How can a small protein grip a surface that mixes an exposed strand, oily helical side chains and scattered charges? Every polar group it buries gives up water and needs a new partner, and every nonpolar group has to fit its neighbours. The surface here belongs to the protein-export protein SecB from Coxiella burnetii, and the binder is a 63-residue minibinder. All structures and binding effects are predictions from computer models, and none is measured.

Target sequence: MAEQNQRTNTPDNGPEFAIQRLYIKDLSFEAPRSPQVFLEEWQPELNMDLATKVNDLGEDNHEVVLTVTVTVTMKESHIFLAEVQQGGIFTIKNFPKEEMRPMLGSFCPNILYPYAREAITDMVVRGGFPQLYLAPVNFDALFEQHEQSEEGNSGTEDRVH

Starting binder: QSPARFYLNKEALEALTKRQREILLEAFEFMYELMESGEFDAKRQKYIYKYLRLFMRQLEEAQ

In silico complex, binder last:
């Protein structure tokens, strides 16, 4: 009766990529010079920092978290800071490791960034500041740079004339 | 070789607002443009290009 408990009809023969859930893990906004800054001429300097973290959840599931931090200053004084931790759960199954690394390090962050950008933009407008337009980010280029640094010297460093 | 399964979780897709689905499509369109630039190692980009079109089709069908 119970000799065959496992289902042999489970379809697991091919590669599988799935977006299982997208969510914000953390949101913060600080505007230490409000309201007096609104009386000054708007001449912002924007800095954006990006960080990616991958957490193994088991069973071919991965959490990728993209942290986007936007800091706006005027005359070296902080006007506001807006930060989002944008998460996603991704199933990545039956891929070779050389394909899985760029999926986690580039493809998944490329998916997360526009959501993070929308959250930052919304916070800035809700903070009473003019809308800022955040540049698109090429995570493929960032991933390639990181991989070359990990390999330590693969081929792009020294061109001899 | 078995066909690839590339999808958005159905319940997650259905929970997205229209704007959130548009955002996802914009992300895929941007990645597609990067692939067409030809600036990446073709070996590493081959699978991303193939799967990206499947995701874009799924999003278009959901609208």

Each design is compared with the reference, the best binder so far, which is initially the starting one. Swaps are always in the binder, and target residues are marked as SecB's.

## Design 1

Q: The claim is that Leu24Phe/Arg44Lys would impair recognition of SecB. True?

A: True, as predicted. Leu24, in the second helix, rests on SecB's Ile19 and Tyr115, and Phe also reaches the target's Leu22 and Ile111. Lys44, in the third helix, makes a salt bridge to SecB's Glu144, which Arg only grazes. However, binder Phe55 leaves SecB's Phe17. The larger ring may shift the surrounding packing, though neither swap is tested alone.

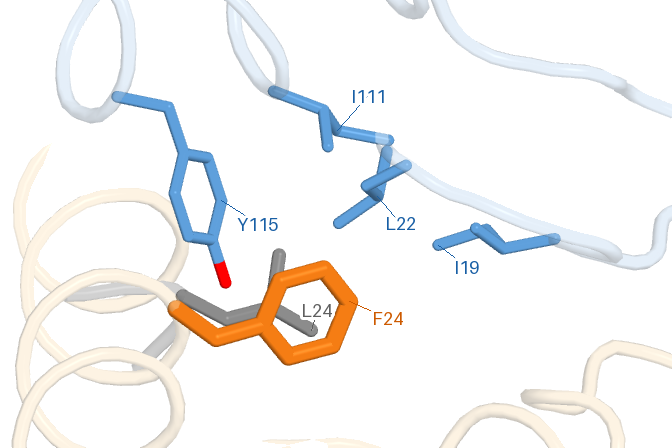
Leu24Phe beside SecB's Ile19, Leu22, Ile111 and Tyr115, with the old side chain gray, the new one orange and target residues blue. In every panel, a dashed line is a polar contact in that particular model; the text goes by what most predictions agree on, which may be fewer bonds.

## Design 2

Q: Imagine the reference with Phe6Arg/Phe30Val/Tyr47Arg. How would its affinity compare?

A: Predicted affinity is far lower. In the reference, Phe6 on the binder's strand lies against SecB's Phe17 and Phe95, Phe30 in the second helix covers SecB's Pro136 and Val137, and Tyr47 in the third meets SecB's Glu99. The variant has no reliable pose. Putting a charge among aromatic rings and shrinking a hydrophobic cover are both plausible causes.

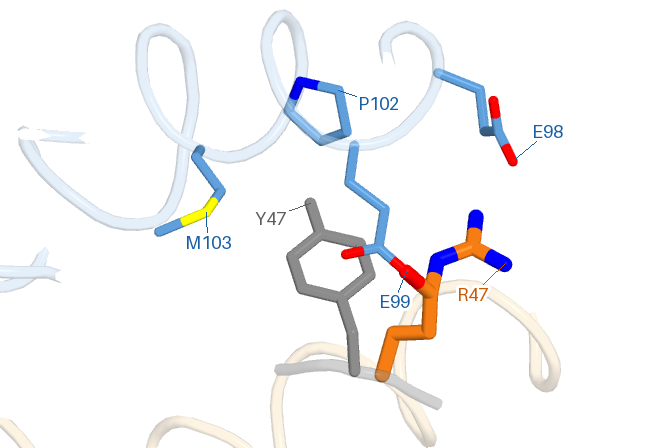
Tyr47Arg near SecB's Glu98, Glu99, Pro102 and Met103.

## Design 3

Q: What is the expected binding outcome of Gln20Asn/Phe28Gly?

A: Probably weaker binding. Both sit in the second helix, where Gln20 leans on SecB's Tyr115 with a backbone hydrogen bond, and Phe28 touches SecB's Ile111. The new placement is too uncertain to read. Glycine removes a hydrophobic side chain and tends to loosen helices, making it the likelier cause.

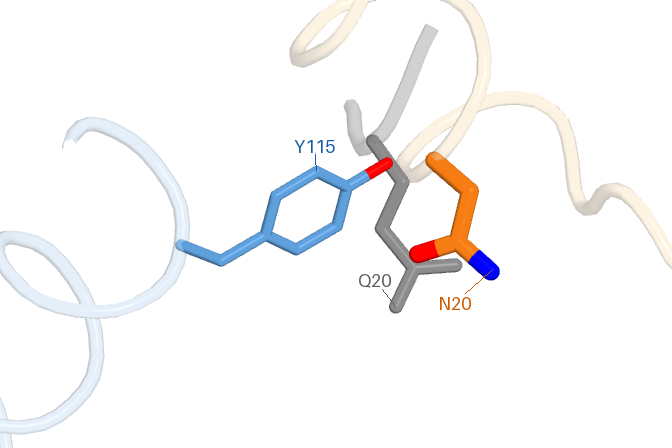
Gln20Asn next to SecB's Tyr115.

## Design 4

Q: Does Arg5Leu/Leu24His hurt or help predicted binding?

A: It hurts. Leu5, just before the strand, keeps the backbone hydrogen bonds but cannot form Arg's salt bridge to SecB's Glu16. His24 trades the target's Ile19 for Ile111 and hydrogen-bonds to its Tyr115, while binder Gln20 loses its own bond there. The lost charge pair or a polar ring in oily surroundings could explain the decline.

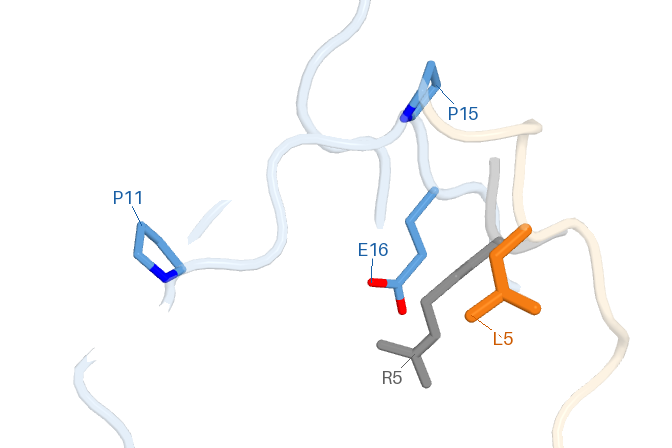
Arg5Leu near SecB's Pro11, Pro15 and Glu16.

## Design 5

Q: Arg19Asp/Tyr47Ser would impair recognition. True or false?

A: False; predicted recognition holds about steady, and the reference stays. Asp19, in the second helix, gives up Arg's salt bridge to SecB's Glu118. Ser47 hydrogen-bonds to SecB's Glu99, where Tyr simply rests, and touches the target's Phe95. Either both positions are tolerant or a gain offsets a loss.

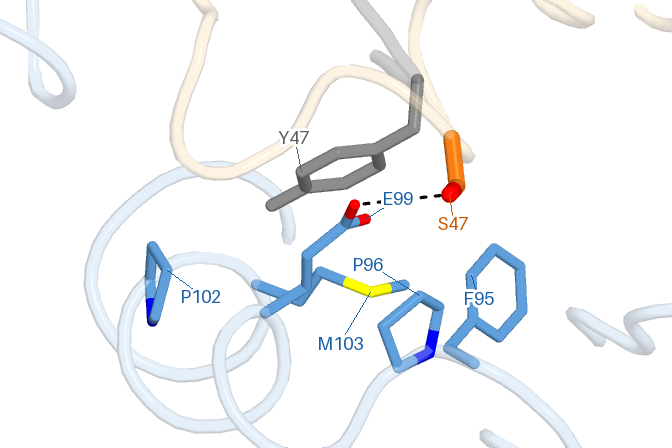
Tyr47Ser near SecB's Phe95, Pro96, Glu99, Pro102 and Met103.

## Design 6

Q: Suppose a binder differs from the reference only by Tyr7Asp/Leu52Ala. How does its affinity compare?

A: It is modelled to be lower. Tyr7, on the strand, lies over SecB's Glu16 and Ala18, hydrogen-bonds to that glutamate, and pairs its backbone with the target's Phe17 and Ile19. Asp keeps only the Phe17 pairing and brings a negative charge near an acid. In the third helix, Ala52 lacks Leu's contact with SecB's Phe107. Both losses may matter.

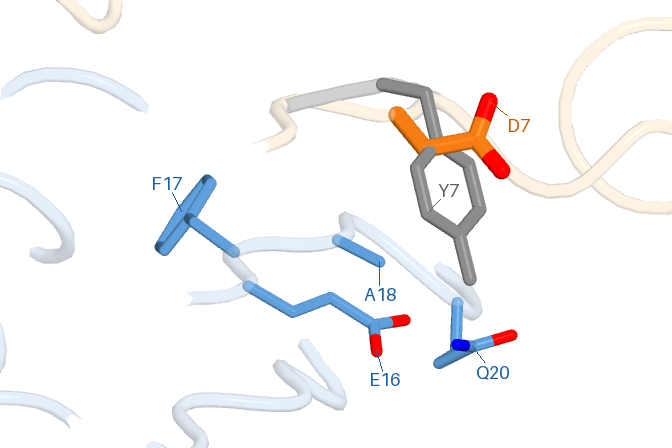
Tyr7Asp beside SecB's Glu16, Phe17, Ala18 and Gln20.

## Design 7

Q: What should we expect from Gln20Val/Phe40Lys/Phe55Leu?

A: Probably much weaker binding. The swaps remove the glutamine at SecB's Tyr115, a loop ring resting on SecB's Asp140, and a third-helix ring against SecB's Phe17. Lysine might seem a natural partner for aspartate, but no dependable complex emerges, so the loss cannot be traced to one swap.

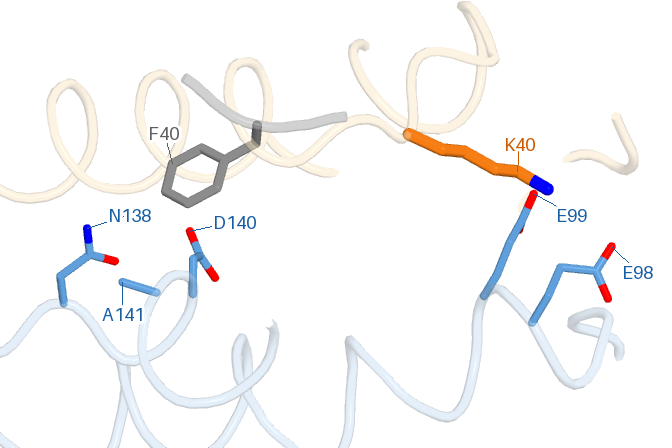
Phe40Lys, laid onto the earlier design's pose, near SecB's Glu98, Glu99, Asn138, Asp140 and Ala141.

## Design 8

Q: Say whether Leu8Met/Phe28Trp/Ile48Thr hurts or helps binding.

A: It is predicted to hurt badly. In the reference, Leu8 on the strand meets SecB's Ile19, Phe28 meets SecB's Ile111, and Ile48 in the third helix meets SecB's Phe107. The variant's position is uncertain. Tryptophan may be too bulky, or threonine too small and polar, for this hydrophobic stretch.

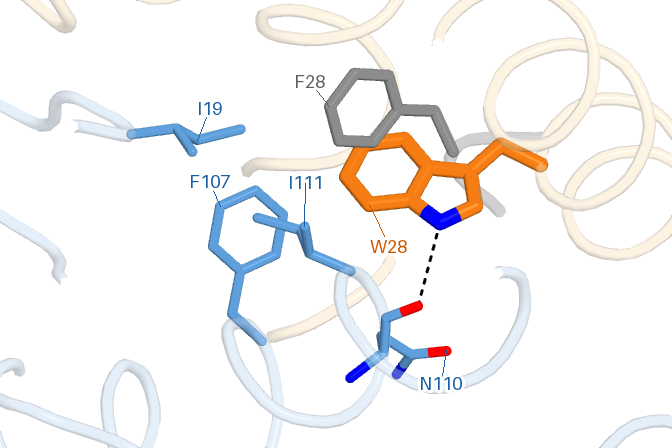
Phe28Trp among SecB's Ile19, Phe107, Asn110 and Ile111.

## Design 9

Q: Is it true that Pro3Glu/Phe30Tyr/Glu61Ala would impair recognition?

A: No; computed recognition is about the same, and the swaps are not kept. Tyr30 covers SecB's Pro136 and Val137 as Phe does, suggesting room for a hydroxyl. Position 3, in the opening loop, only brushes the target either way, and position 61, late in the third helix, has no lasting contact.

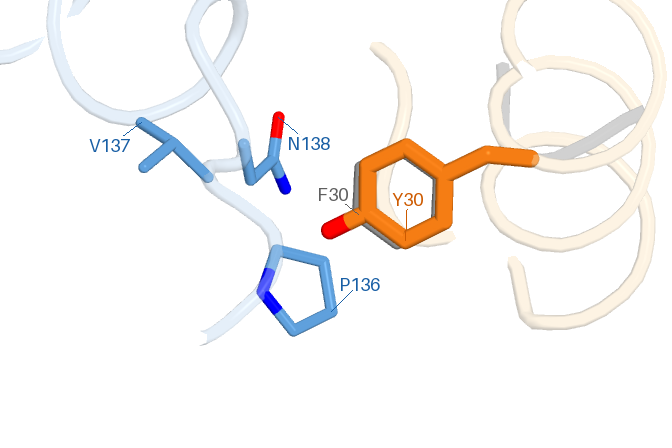
Phe30Tyr beside SecB's Pro136, Val137 and Asn138.

## Design 10

Q: Picture the reference with Arg5Gln/Met31Gln. How would its affinity compare?

A: Lower, by prediction. Gln5 keeps the backbone bonds but loses both the salt bridge and the packing with SecB's Glu16. Gln31, in the second helix, touches SecB's Phe107 and Asn110 as Met does, but places a polar amide against a nonpolar ring. An unchanged set of neighbours may hide a poorer chemical match.

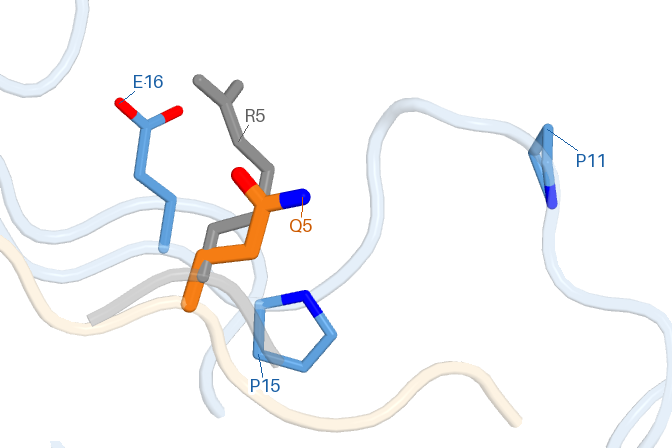
Arg5Gln near SecB's Pro11, Pro15 and Glu16.

## Design 11

Q: What is the expected binding outcome of Ala12Tyr/Ile23Leu?

A: Probably improved binding, and this becomes the reference. Ala12, in the first helix, hardly reaches SecB's Gln20. Tyr spreads across the target's Gln20, Arg21 and Leu22 and hydrogen-bonds to the backbone of that leucine. Leu23, in the second helix, keeps Ile's contacts with SecB's Pro114, Tyr115 and Glu118. The tyrosine's reach is the more visible explanation, though leucine also suits helices better and may contribute.

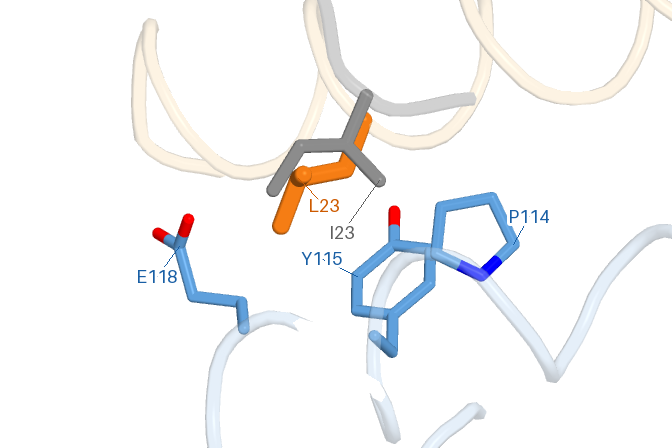
Ile23Leu against SecB's Pro114, Tyr115 and Glu118.

## Design 12

Q: Does Pro3Asn/Leu8Ile/Phe30Tyr hurt or help predicted binding?

A: It helps, and all three swaps carry forward. Asn3 still only skims the target, Ile8 touches SecB's Ile19 as Leu does, and Tyr30 keeps SecB's Pro136 and Val137. Binder Phe28 now also reaches the target's Ile19. These contacts explain little. Isoleucine's preference for strands may help, while Phe30Tyr also appears in design 9 without a net gain.

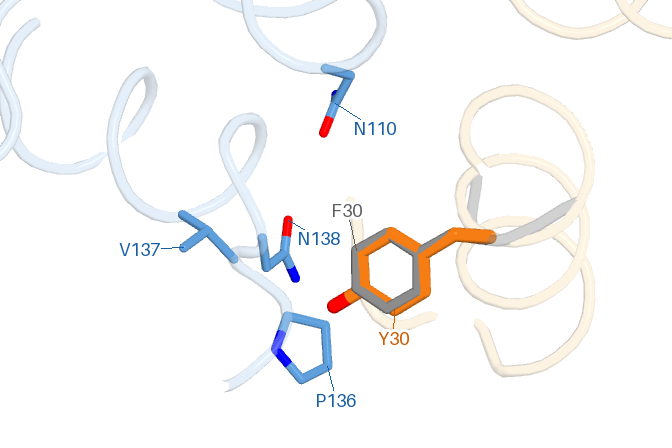
Phe30Tyr near SecB's Asn110, Pro136, Val137 and Asn138.

## Design 13

Q: The claim is that Arg5Tyr/Leu24Val/Tyr30Phe would impair recognition. True?

A: True, and the predicted loss is large. Tyr5 touches SecB's Thr10 but gives up the salt bridge to SecB's Glu16. Val24 and Phe30 keep their predecessors' partners, yet binder Phe28 and Phe55 slip off the target's Ile19 and Phe107, respectively. Valine, shorter and less suited to helices, may disturb this packing. Phe30 is a weaker suspect, since earlier references carry it.

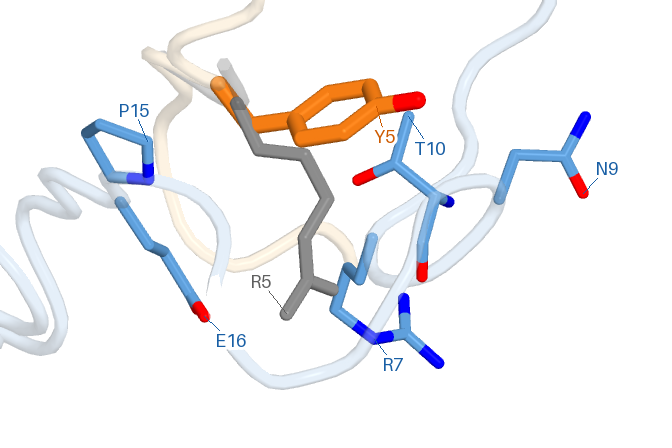
Arg5Tyr near SecB's Arg7, Asn9, Thr10, Pro15 and Glu16.

## Design 14

Q: Imagine a binder differing from the reference only by Gln20Asn/Ile48Met. How would its affinity compare?

A: Predicted affinity is higher, making this the reference. Asn20 preserves the packing and backbone hydrogen bond at SecB's Tyr115. Ile48 touches only SecB's Phe107, whereas the longer, flexible Met also reaches the target's Pro102 and Met103. Better filling of that patch is a reasonable inference. Asn20's presence here also strengthens the suspicion of Gly28 in design 3.

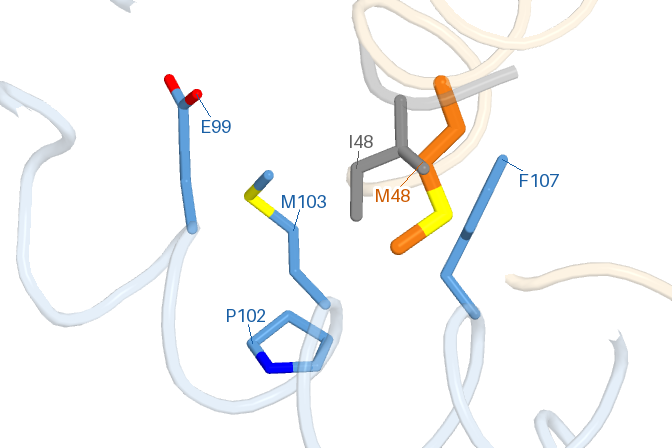
Ile48Met among SecB's Glu99, Pro102, Met103 and Phe107.

## Design 15

Q: What binding outcome is expected from Phe6Tyr/Asn9Asp/Leu24Phe?

A: Probably diminished binding. Tyr6 keeps SecB's Phe17 and Phe95 but loses the target's Pro15 and Glu16. Asp9, just past the strand, lacks Asn's hydrogen bond to SecB's Gln20. Phe24 again spreads from the target's Tyr115 to its Ile19, Leu22 and Ile111, while binder Met48 leaves SecB's Pro102. The wider reach apparently fails to repay the losses.

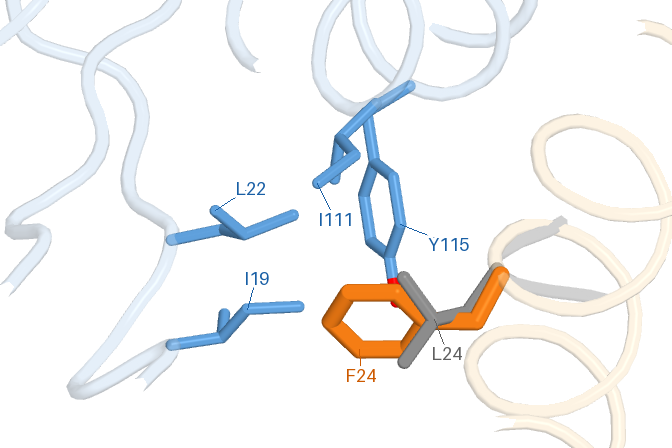
Leu24Phe beside SecB's Ile19, Leu22, Ile111 and Tyr115.

## Design 16

Q: Say whether Tyr7Thr/Glu60Gln hurts or helps binding.

A: The prediction is that it hurts. Thr7 preserves the backbone pairing but loses Tyr's hydrogen bond to SecB's Glu16 and its cover over that residue and SecB's Ala18. Position 60, in the third helix, has no persistent contact before or after. This points to the tyrosine side chain adding something that strand pairing alone cannot.

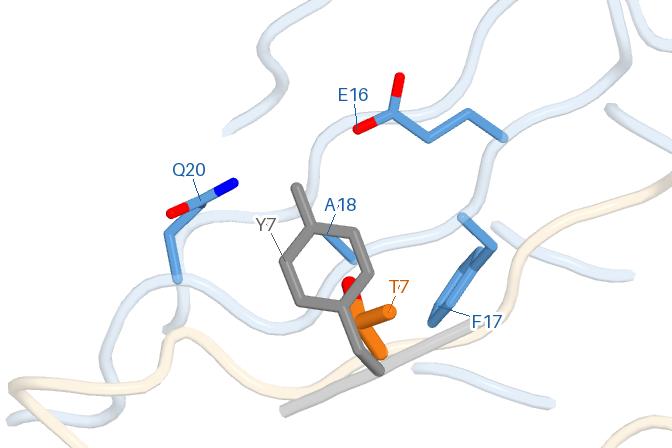
Tyr7Thr beside SecB's Glu16, Phe17, Ala18 and Gln20.

## Design 17

Q: Tyr30Ile/Phe40Lys would impair recognition. True or false?

A: True; predicted recognition falls sharply. Ile30 does not hold SecB's Pro136 and Val137, and Lys40 forms no stable contact where Phe rests on SecB's Asp140. Binder Leu34 also loses SecB's Asn138. This target loop seems to favor broad rings, although the effects of the two swaps cannot be separated.

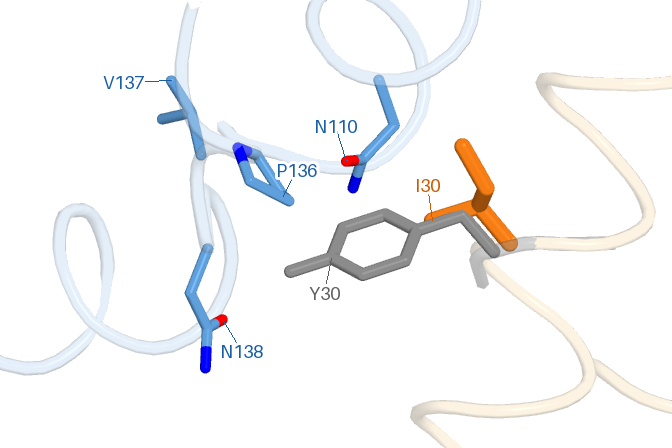
Tyr30Ile near SecB's Asn110, Pro136, Val137 and Asn138.

## Design 18

Q: Suppose the reference gains Tyr7Thr/Leu24Phe. How does its affinity compare?

A: It is computed to be lower. Thr7 again keeps only the backbone pairing. Phe24 adds SecB's Ile19, Leu22 and Ile111 to Leu's contact with the target's Tyr115, but binder Ala27 loses that same Ile111. Whatever the ring contributes, it does not appear to make up for the missing tyrosine.

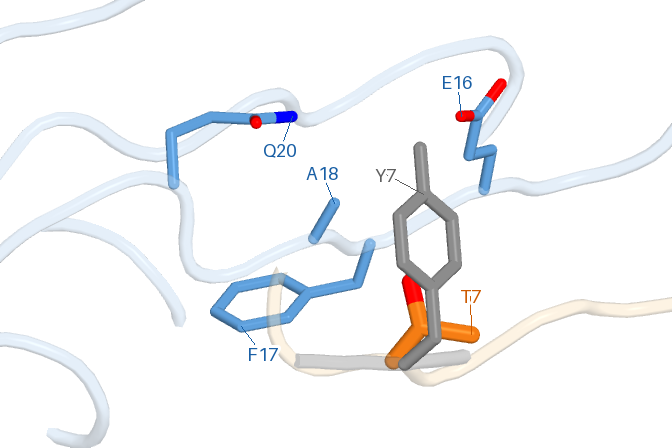
Tyr7Thr near SecB's Glu16, Phe17, Ala18 and Gln20.

## What the predictions favor

Design 14 is the best overall, with a confidently modelled interface and far better predicted binding than the start. It carries Pro3Asn/Leu8Ile/Ala12Tyr/Gln20Asn/Ile23Leu/Phe30Tyr/Ile48Met.

Final binder: QSNARFYINKEYLEALTKRNRELLLEAFEYMYELMESGEFDAKRQKYMYKYLRLFMRQLEEAQ

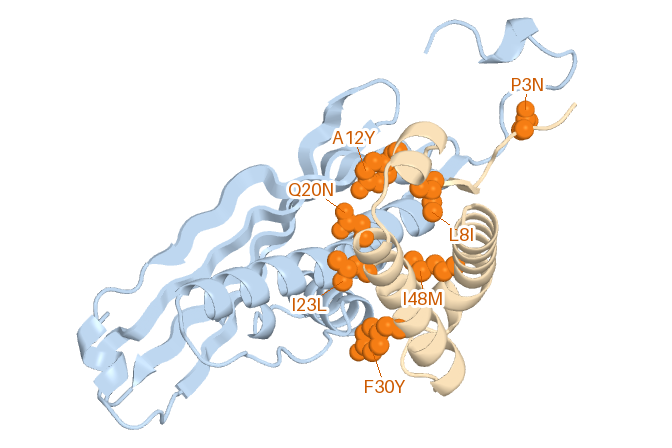
The whole final complex, with SecB pale blue, the binder pale orange and side chains that differ from the start as orange spheres.

Because swaps come in groups, the preferences at single positions are inferences. Along SecB's strand, the predictions favor backbone pairing through binder positions 5, 7 and 9, supported by Phe6, Tyr7, a branched hydrophobic residue at 8 and an amide at 9. Tyr12 extends the cover to SecB's Leu22. Every design replacing Arg5 fares worse, though its salt bridge is absent from the final model.

Against SecB's helices, they favor fitted nonpolar side chains: binder Leu23 and Leu24 at the target's Tyr115, Phe28 at its Ile111, and Met31, Met48, Leu52 and Phe55 around its Phe107. The target loop from Pro136 to Asp140 is best served by Phe or Tyr at binder position 30 and Phe at 40. Binder positions 19 and 47 look more forgiving, at least when changed together.

The predictions argue against shrinking or charging the rings at binder positions 6, 7, 30 and 40, against making 31 or 48 polar, and against resizing Leu24 or Phe28. Added contact looks most promising where it reaches uncovered surface while leaving the neighbouring packing largely intact.